# Reading the interface of a minibinder for a cupin domain

An exposed protein surface built largely from β-strands poses a double chemical problem. Its nonpolar side chains need a cover that fits, while any backbone groups that lose their water need new hydrogen-bond partners. Here the surface belongs to a quercetin 2,3-dioxygenase C-terminal cupin domain-containing protein from Chromobacteriaceae, and the partner is a 72-residue minibinder.

Target sequence: MNTDNVVALITPGPQRHLARFHIALGDPSLIYGQQDIASITFRREGNELALYHMALGISETRRIVLPGDEIQLQVDSKMLLIIVRAVSATHVLIDA

Starting binder sequence: SKLKEKIKGFTTNINFEKDGEDIPLRVEIDDPNMTVEEKIDKIAEVVKKYLGEDFAKKTKELLEKVYERMLQ

Computed backbone of the complex, before any changes:
Amino acid sequence: MNTDNVVALITPGPQRHLARFHIALGDPSLIYGQQDIASITFRREGNELALYHMALGISETRRIVLPGDEIQLQVDSKMLLIIVRAVSATHVLIDA
Amino acid sequence: SKLKEKIKGFTTNINFEKDGEDIPLRVEIDDPNMTVEEKIDKIAEVVKKYLGEDFAKKTKELLEKVYERMLQ
């Protein structure tokens, strides 16, 4: 029986019906638009938590995030809102 | 290459739209004996089933890019 933890969904949309997710550091989450895709990955870098937003081509954005931060990311023609709630050694807790 | 490395955990959350609704798709591949490349291929197979071949190809390409960047 597979006992792996399931990381919850990130749903882009005009109304923010936020859900809470535990995302393992280093694991990408994929976001699909109408034509394009993107990924987000949270990674521990020293004493900081970095959020990588990546897409095909030359698109890569890295920013340092802290609990309480509200982050807006563009995916295709959609805007995704992410709220960082907590960070542990292995996971980040977000609302999105 | 780094894609031939074995990693322990691999969970990818996928959100797609069907009939005007967002439908979450969660793929977990936590077999420590599989390489990153093998795990990515399994995710692409799932995406192909739900979203078609074009998104499956884009998914594979993006995840390869992500893991080449993120694995030291």
């Amino acid at each position: 029986m597979n006992t792996d933890n399931v990381v919850a969904l990130i749903t882009p949309g005009p109304q923010r019906h936020l859900a809470r997710f535990h995302i393992a550091l280093g694991d990408p989450s994929l976001i699909y638009g109408q034509q394009d895709i993107a990924s987000i990955t949270f990674r521990r870098e020293g004493n900081e938590l970095a959020l990588y937003h990546m897409a095909l081509g030359i698109s890569e954005t890295r920013r340092i995030v802290l609990p309480g931060d509200e982050i807006q990311l563009q995916v295709d023609s959609k805007m995704l809102l992410i709220i960082v709630r907590a960070v542990s050694a292995t996971h980040v807790l977000i609302d999105a | 290459s780094k894609l031939k490395e074995k990693i322990k955990g691999f969970t990818t959350n996928i959100n797609f739209e069907k009939d005007g609704e967002d439908i979450p798709l969660r793929v977990e591949i936590d077999d420590p004996n599989m390489t990153v490349e093998e795990k990515i291929d399994k995710i692409a197979e799932v995406v192909k089933k739900y979203l078609g071949e074009d998104f499956a190809k884009k998914t594979k390409e993006l995840l390869e890019k992500v893991y080449e960047r993120m694995l030291q």

Every structure and outcome here comes from a computational prediction, and none has been tested at the bench.

The starting binder meets the target mainly through strand 1, strand 2 and helix 2. Each design makes one or more swaps in the incumbent, meaning the best binder so far, and is compared with it.

## Helix 2 and its surroundings

What happens with glutamine in place of Lys58, serine in place of Leu62 and phenylalanine in place of Tyr67, all in helix 2?

Result: The design is strongly disfavored by the calculation. In the incumbent, Lys58 hydrogen-bonds to the backbone of target Gln35, Tyr67 rests on target Pro28, and Leu62 covers target Ile37, Ala38, Ser39, Ala55 and Leu56. After the swaps, the model cannot place the binder reliably, so there are no new contacts to read. Small, polar serine would plausibly cover that patch poorly, but the blame cannot be assigned to one swap.

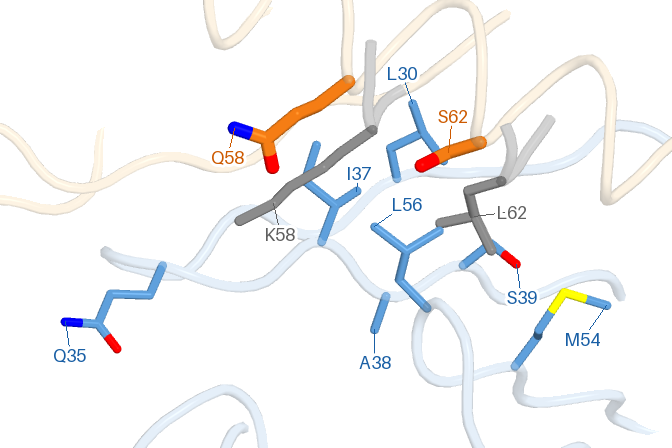
Serine in place of Leu62 and glutamine in place of Lys58 near target Gln35, Ile37 and Leu56, with old side chains gray, new ones orange and target residues blue. Here and below, any dashes link polar atoms that lie close in one sampled model; the text counts only contacts that most of the models share.

How does a design fare with asparagine in place of Asp22 and valine in place of Ile29 in strand 2, plus lysine in place of Glu61 in helix 2?

Result: Predicted affinity is essentially unchanged, and the incumbent stays. Binder residue 22 still touches target Thr11, residue 29 still has no lasting target contact, and residue 61 still lies against target Leu56. That last contact survives a charge reversal, perhaps because glutamate and lysine both have a hydrocarbon stem.

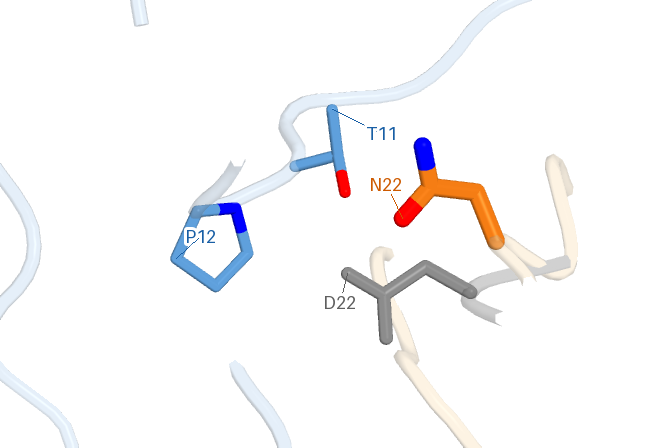
Asparagine in place of Asp22, beside target Thr11 and Pro12.

What follows from arginine in place of Asn15 and glycine in place of Glu17 in strand 1, with glutamate in place of Leu62?

Result: This design comes out far behind in the prediction, and the binder shifts on the target. Arg15 leaves target Leu9 for Phe21 and pairs its backbone with target Leu30 and Tyr32. Gly17 trades a salt bridge to target Lys78 for a backbone hydrogen bond. Of leucine's partners, Glu62 keeps only Ile37. A charge on that largely nonpolar patch is a likely cost, though the swaps are not separated.

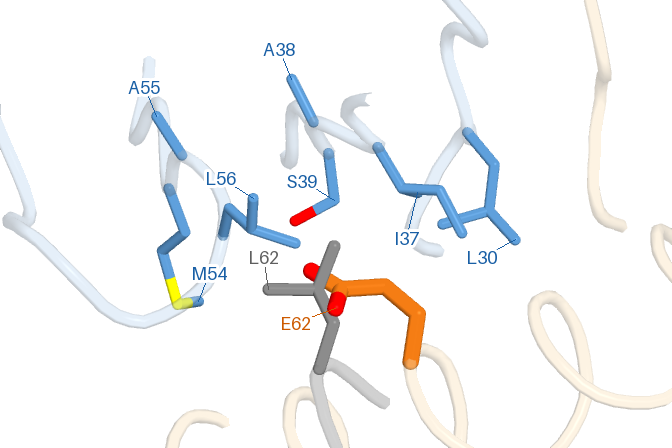
Glutamate in place of Leu62, with target Ile37, Ala38, Ser39, Ala55 and Leu56.

What is the effect of lysine in place of Arg69, late in helix 2?

Result: The swap is predicted to be tolerated, without displacing the incumbent. Lysine retains the salt bridge to target Glu60 and the contact with target Met54. It also reaches target Tyr52 and avoids arginine's close approach to the like-charged target Arg43, with no evident benefit. Either positive side chain seems to serve.

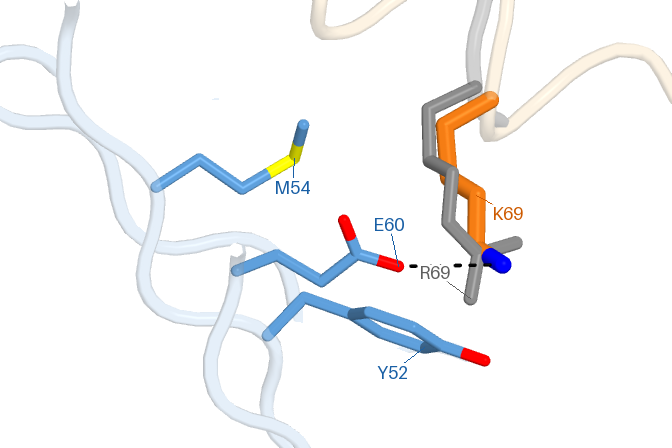
Lysine in place of Arg69, among target Tyr52, Met54 and Glu60.

## The strands, a loop and the middle of helix 2

What does alanine in place of Asn13 do in strand 1?

Result: The design draws level with the incumbent in the prediction and is not kept. Both residues hydrogen-bond to target Leu30 backbone to backbone, an interaction that does not require the asparagine side chain.

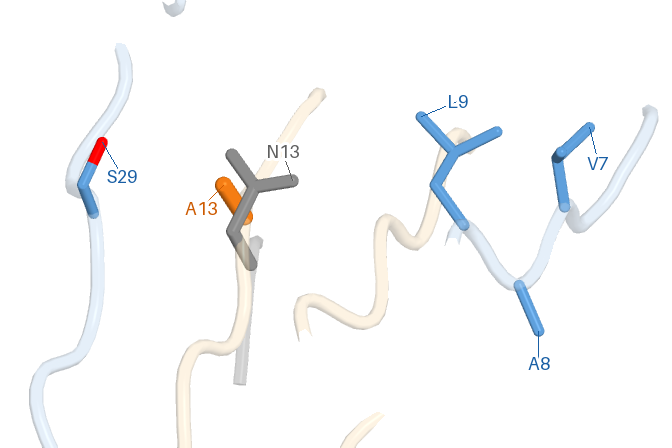
Alanine in place of Asn13, near target Val7, Ala8, Leu9 and Ser29.

How does the model respond to glutamate in place of Asp30, in a binder loop?

Result: Predicted affinity holds steady, so aspartate remains. Neither residue has a persistent contact with the target, and the swap preserves the charge, leaving little for the interface to register.

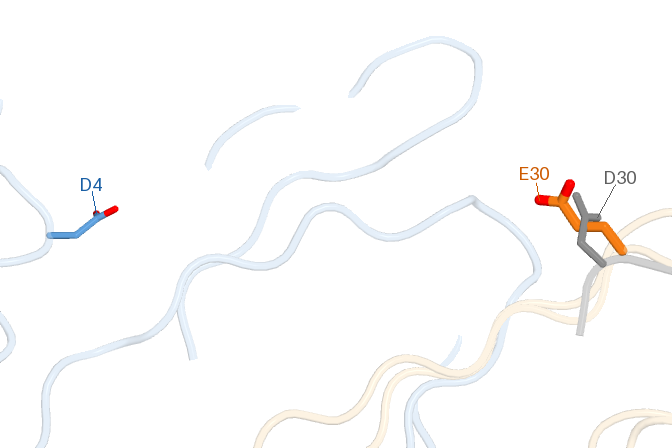
Glutamate in place of Asp30, shown with target Asp4.

What happens with tyrosine in place of Leu62?

Result: Predicted affinity falls sharply. Tyrosine keeps much of leucine's footprint, reaches target Leu30, and hydrogen-bonds to the backbone of target Ile37, Ser39, Met54 and Ala55. Meanwhile, binder Lys58 and Glu61 lose target Leu56, and binder Ile14 loses target Leu30.

The larger ring probably disturbs the seating of its neighbours, a cost the new hydrogen bonds do not repay. This swap isolates position 62 and, alongside the serine and glutamate designs, suggests a site suited to a medium-sized nonpolar side chain. Leucine stays.

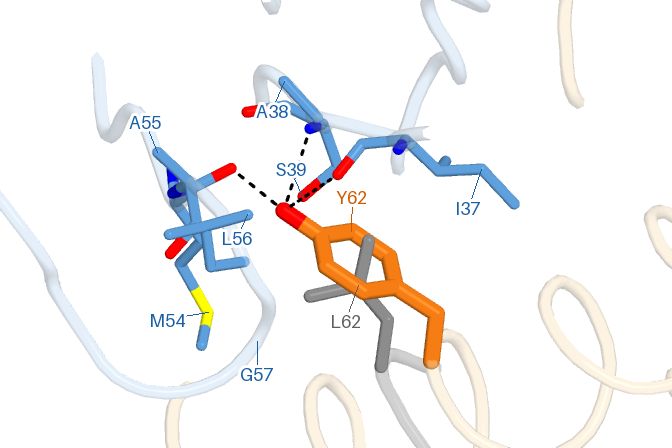
Tyrosine in place of Leu62, among target Ile37, Ser39, Met54, Ala55 and Leu56.

How does methionine in place of Arg26 fare in strand 2?

Result: The calculation has no real preference, and the incumbent stands. Arginine lies against target Val6 and Val7, whereas methionine only grazes them. Neither that packing nor the positive charge appears to contribute much.

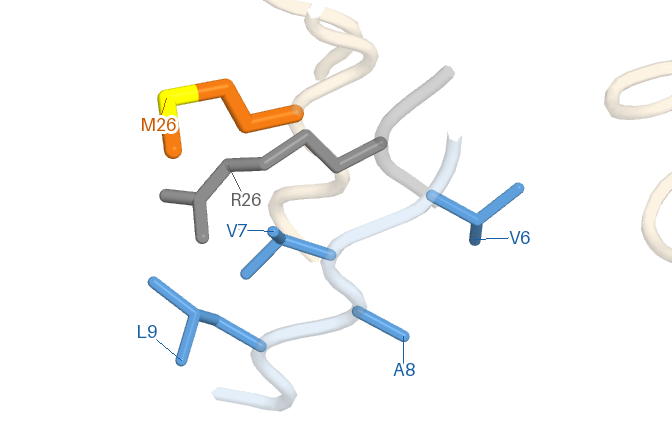
Methionine in place of Arg26, beside target Val6 and Val7.

## Along strands 1 and 2

What comes of phenylalanine in place of Asn15?

Result: The swap is favored by the calculation, and this design becomes the incumbent. Asparagine touched target Leu9. Phenylalanine instead settles among target Phe21, Ile31, Leu80 and Ala96, while its backbone pairs with target Leu30 and Tyr32. In strand 2, binder Asp22 gains a salt bridge to target Lys78, and binder Leu25 meets target Leu9 and Ile10.

Burying an aromatic ring in this hydrophobic cluster plausibly anchors the strand pairing. Arg15 made the same backbone bonds earlier, but with less nonpolar contact and with other swaps that obscure its effect.

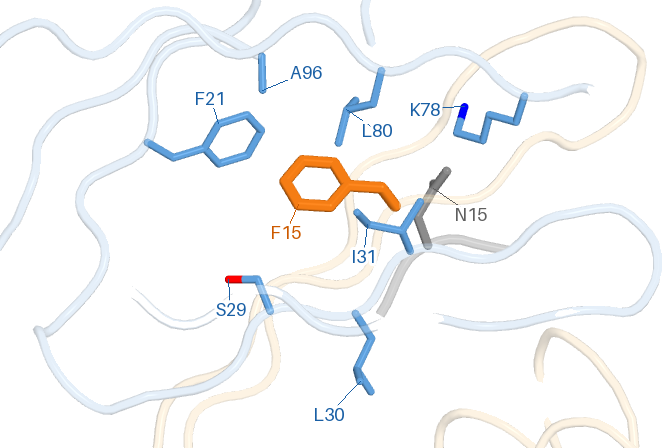
Phenylalanine in place of Asn15, among target Phe21, Ile31, Leu80 and Ala96.

What about valine in place of Thr12, in strand 1?

Result: By the model, binding is about as likely as before, and threonine is retained. In the incumbent, Thr12 hydrogen-bonds to the backbone of target Pro28. Valine has a similar shape without the hydroxyl, and it presses against target Pro28 and Leu30. The added packing may offset the missing bond.

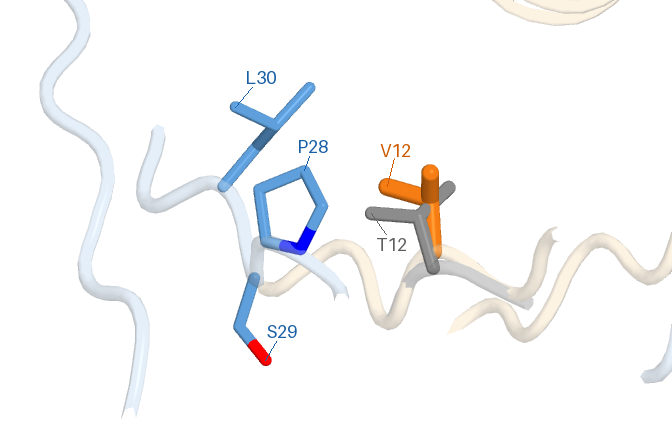
Valine in place of Thr12, next to target Pro28, Ser29 and Leu30.

What does serine in place of Arg26 do?

Result: The swap is predicted to be tolerated but brings no advance. In this incumbent, binder residue 26 pairs its backbone with that of target Leu9, and serine does likewise. As with methionine, the arginine side chain seems dispensable.

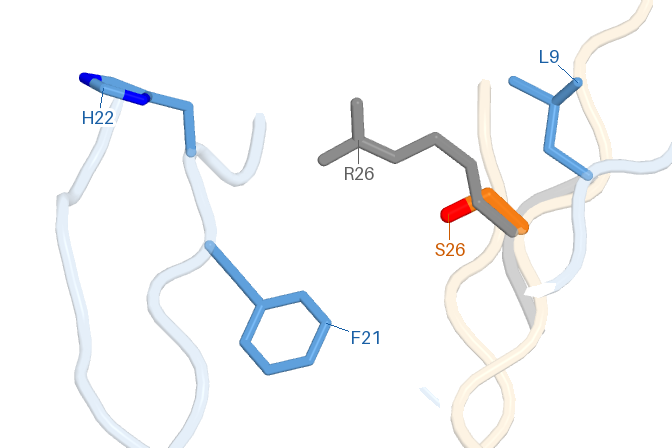
Serine in place of Arg26, near target Leu9, Phe21 and His22.

How does the design fare with threonine in place of Pro24, in strand 2?

Result: Predicted affinity rises, making this the new incumbent. Both residues touch target Phe21, but the backbone hydrogen bond moves from target Thr11 to target Leu9. Binder Arg26 gives up its own bond to Leu9, and binder Leu25 loses target Leu9 and Ile10.

Threonine suits β-strands and has the backbone NH that proline lacks, so it may let the strand settle more comfortably. The contacts alone do not explain the gain.

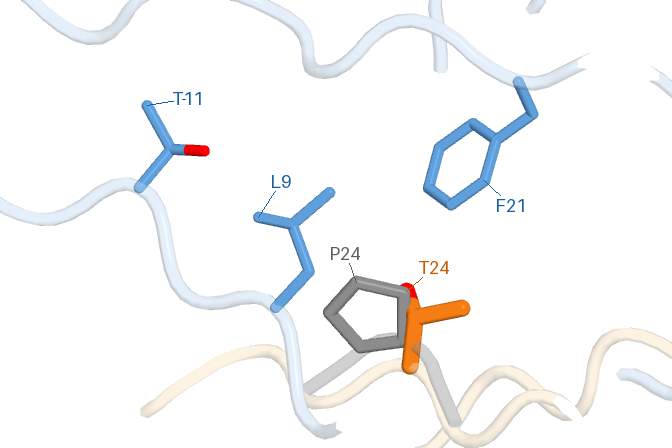
Threonine in place of Pro24, with target Leu9, Thr11 and Phe21.

What follows from threonine in place of Val27, further along strand 2?

Result: The prediction barely moves, and valine stays. Valine only brushes target Asp4, Asn5 and Val6, and threonine brushes the last two. With so little contact, an added hydroxyl probably has little to gain or lose.

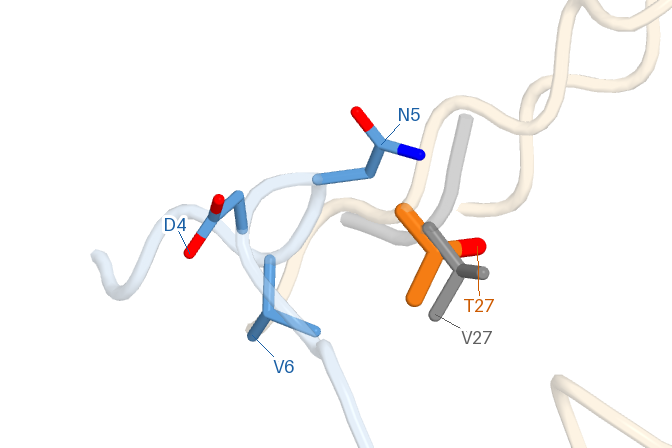
Threonine in place of Val27, near target Asp4, Asn5 and Val6.

## Around target Leu30, Tyr32 and Val6

What happens with valine in place of Leu63, in helix 2?

Result: The design comes out neither ahead nor behind in the prediction, leaving the incumbent in place. The shorter side chain keeps target Leu30 but loses target Pro28, which binder Phe10 now touches. Other packing slips while strand 2 gains backbone bonds, and these changes may balance.

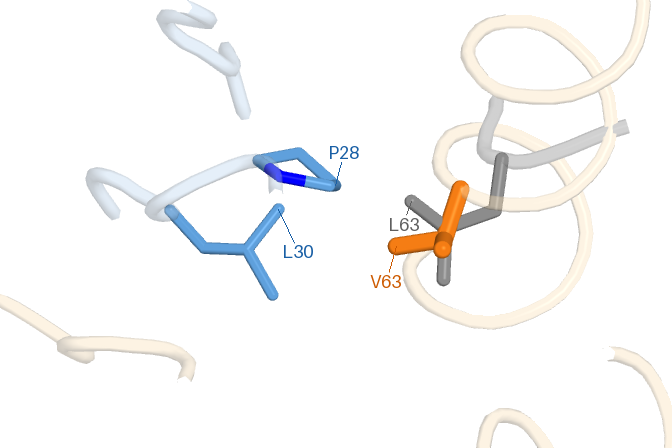
Valine in place of Leu63, beside target Pro28 and Leu30.

What is the effect of proline in place of Ile14, in strand 1?

Result: The swap is predicted to be severely damaging and is dropped. Isoleucine sits on target Leu30 and Tyr32, while proline meets target Ala8 in a displaced binder. The flanking binder residues, Asn13 and Phe15, lose their backbone bonds to target Leu30, and binder Thr11 loses its bond to target Asp27. Proline's ring restricts the backbone and removes its NH, which probably disrupts the pairing along this stretch.

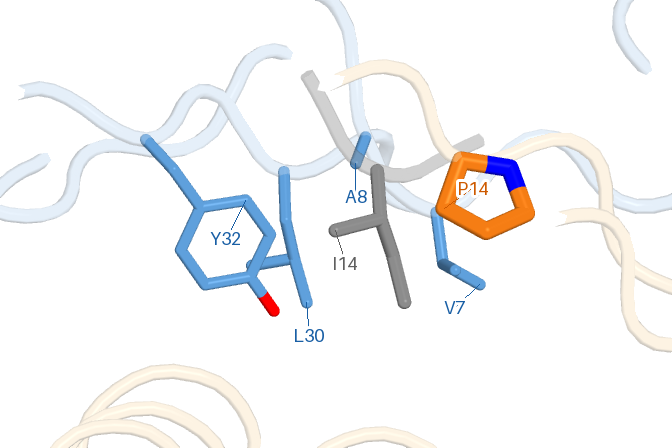
Proline in place of Ile14, with target Val7, Ala8, Leu30 and Tyr32.

How does a design fare with valine in place of Phe10 and leucine in place of Ile14 in strand 1, plus leucine in place of Phe55 in helix 2?

Result: It comes out ahead in the prediction and takes over as incumbent. Val10, like phenylalanine, scarcely reaches target Asp27. Leu14 preserves the contacts with target Leu30 and Tyr32, and Leu55 keeps target Tyr32 and Gln35 while releasing Ile37. Binder Phe15 adds target Ser29, and binder Leu62 adds target Met54. The nonpolar side chains may fit together better, but no single swap can be credited.

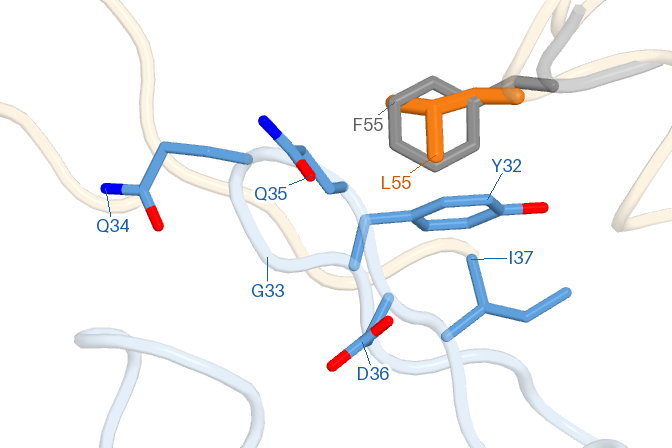
Leucine in place of Phe55, near target Tyr32, Gln35 and Ile37.

What comes of glutamine in place of Arg26?

Result: Predicted affinity stays about the same, and arginine remains. Here arginine only skims target Val6 and Val7, while glutamine pairs its backbone with that of Val7. Contacts also shuffle along strand 1. Like the earlier swaps here, this suggests a permissive position.

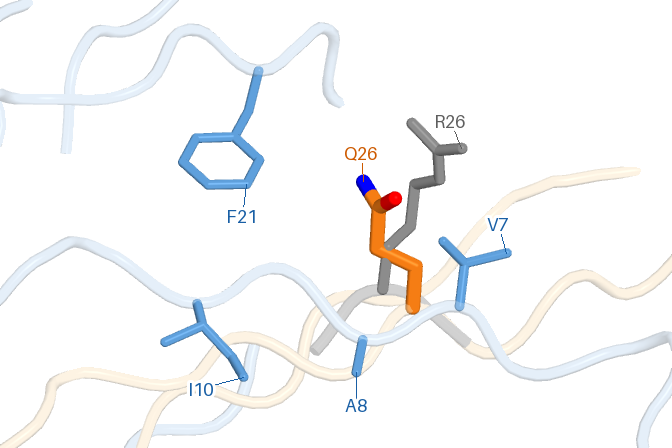
Glutamine in place of Arg26, near target Val7, Ala8, Ile10 and Phe21.

What does threonine in place of Val46 do in helix 1?

Result: The calculation treats the swap as neutral, so it is not adopted. Valine makes no regular target contact, and threonine only just reaches target Val6, probably too lightly to matter.

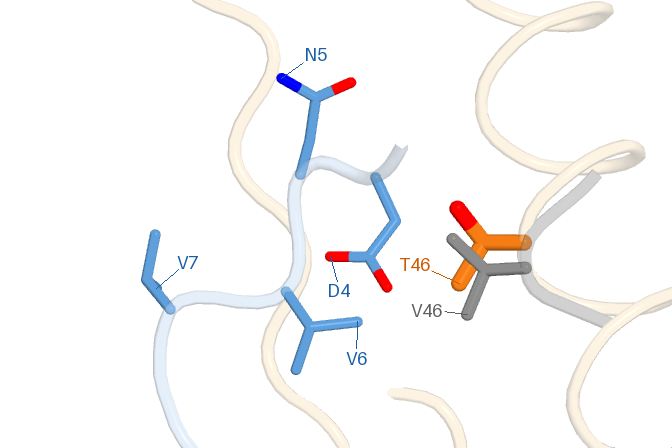
Threonine in place of Val46, shown with target Asp4, Asn5, Val6 and Val7.

## What this target wants

The best design overall carries Val10, Leu14, Phe15, Thr24 and Leu55. By the model, it is far more likely to bind than the starting design, and its interface is predicted with confidence.

Final binder sequence: SKLKEKIKGVTTNLFFEKDGEDITLRVEIDDPNMTVEEKIDKIAEVVKKYLGEDLAKKTKELLEKVYERMLQ

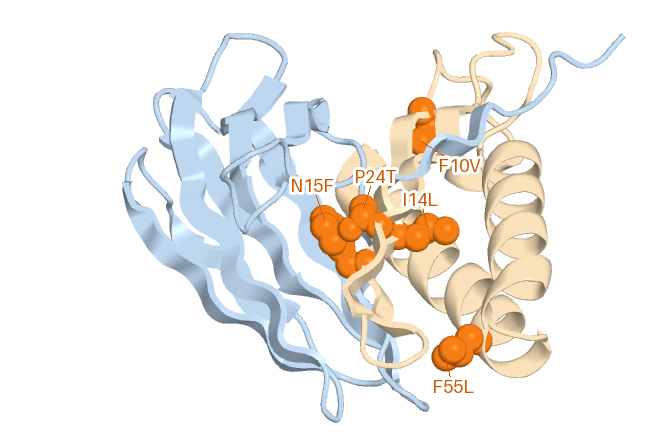
The final complex, with the target pale blue, the binder pale orange and side chains that differ from the start as orange spheres.

The predictions favor a binder whose strand 1 pairs with the backbone of target Leu30 and Tyr32. They favor an aromatic ring at binder position 15, buried among target Phe21, Ile31, Leu80 and Ala96, and an aliphatic side chain at position 14 over target Leu30 and Tyr32. In strand 2, they prefer threonine to proline at position 24.

On helix 2, the predictions favor leucine at position 62, covering the patch around target Ile37 and Leu56. Arginine or lysine serves at position 69, opposite target Glu60. Binder Lys58, Thr59 and Lys65 supply hydrogen bonds, though none is tested alone. Binder positions 12, 13, 26, 27, 30, 46 and 63 accept the swaps tried, with no clear predicted gain.

The things to avoid, by these predictions, are proline at position 14, within the paired strand, and bulky tyrosine at position 62. Small polar or charged residues at 62 are also suspect, although they appear only alongside other swaps.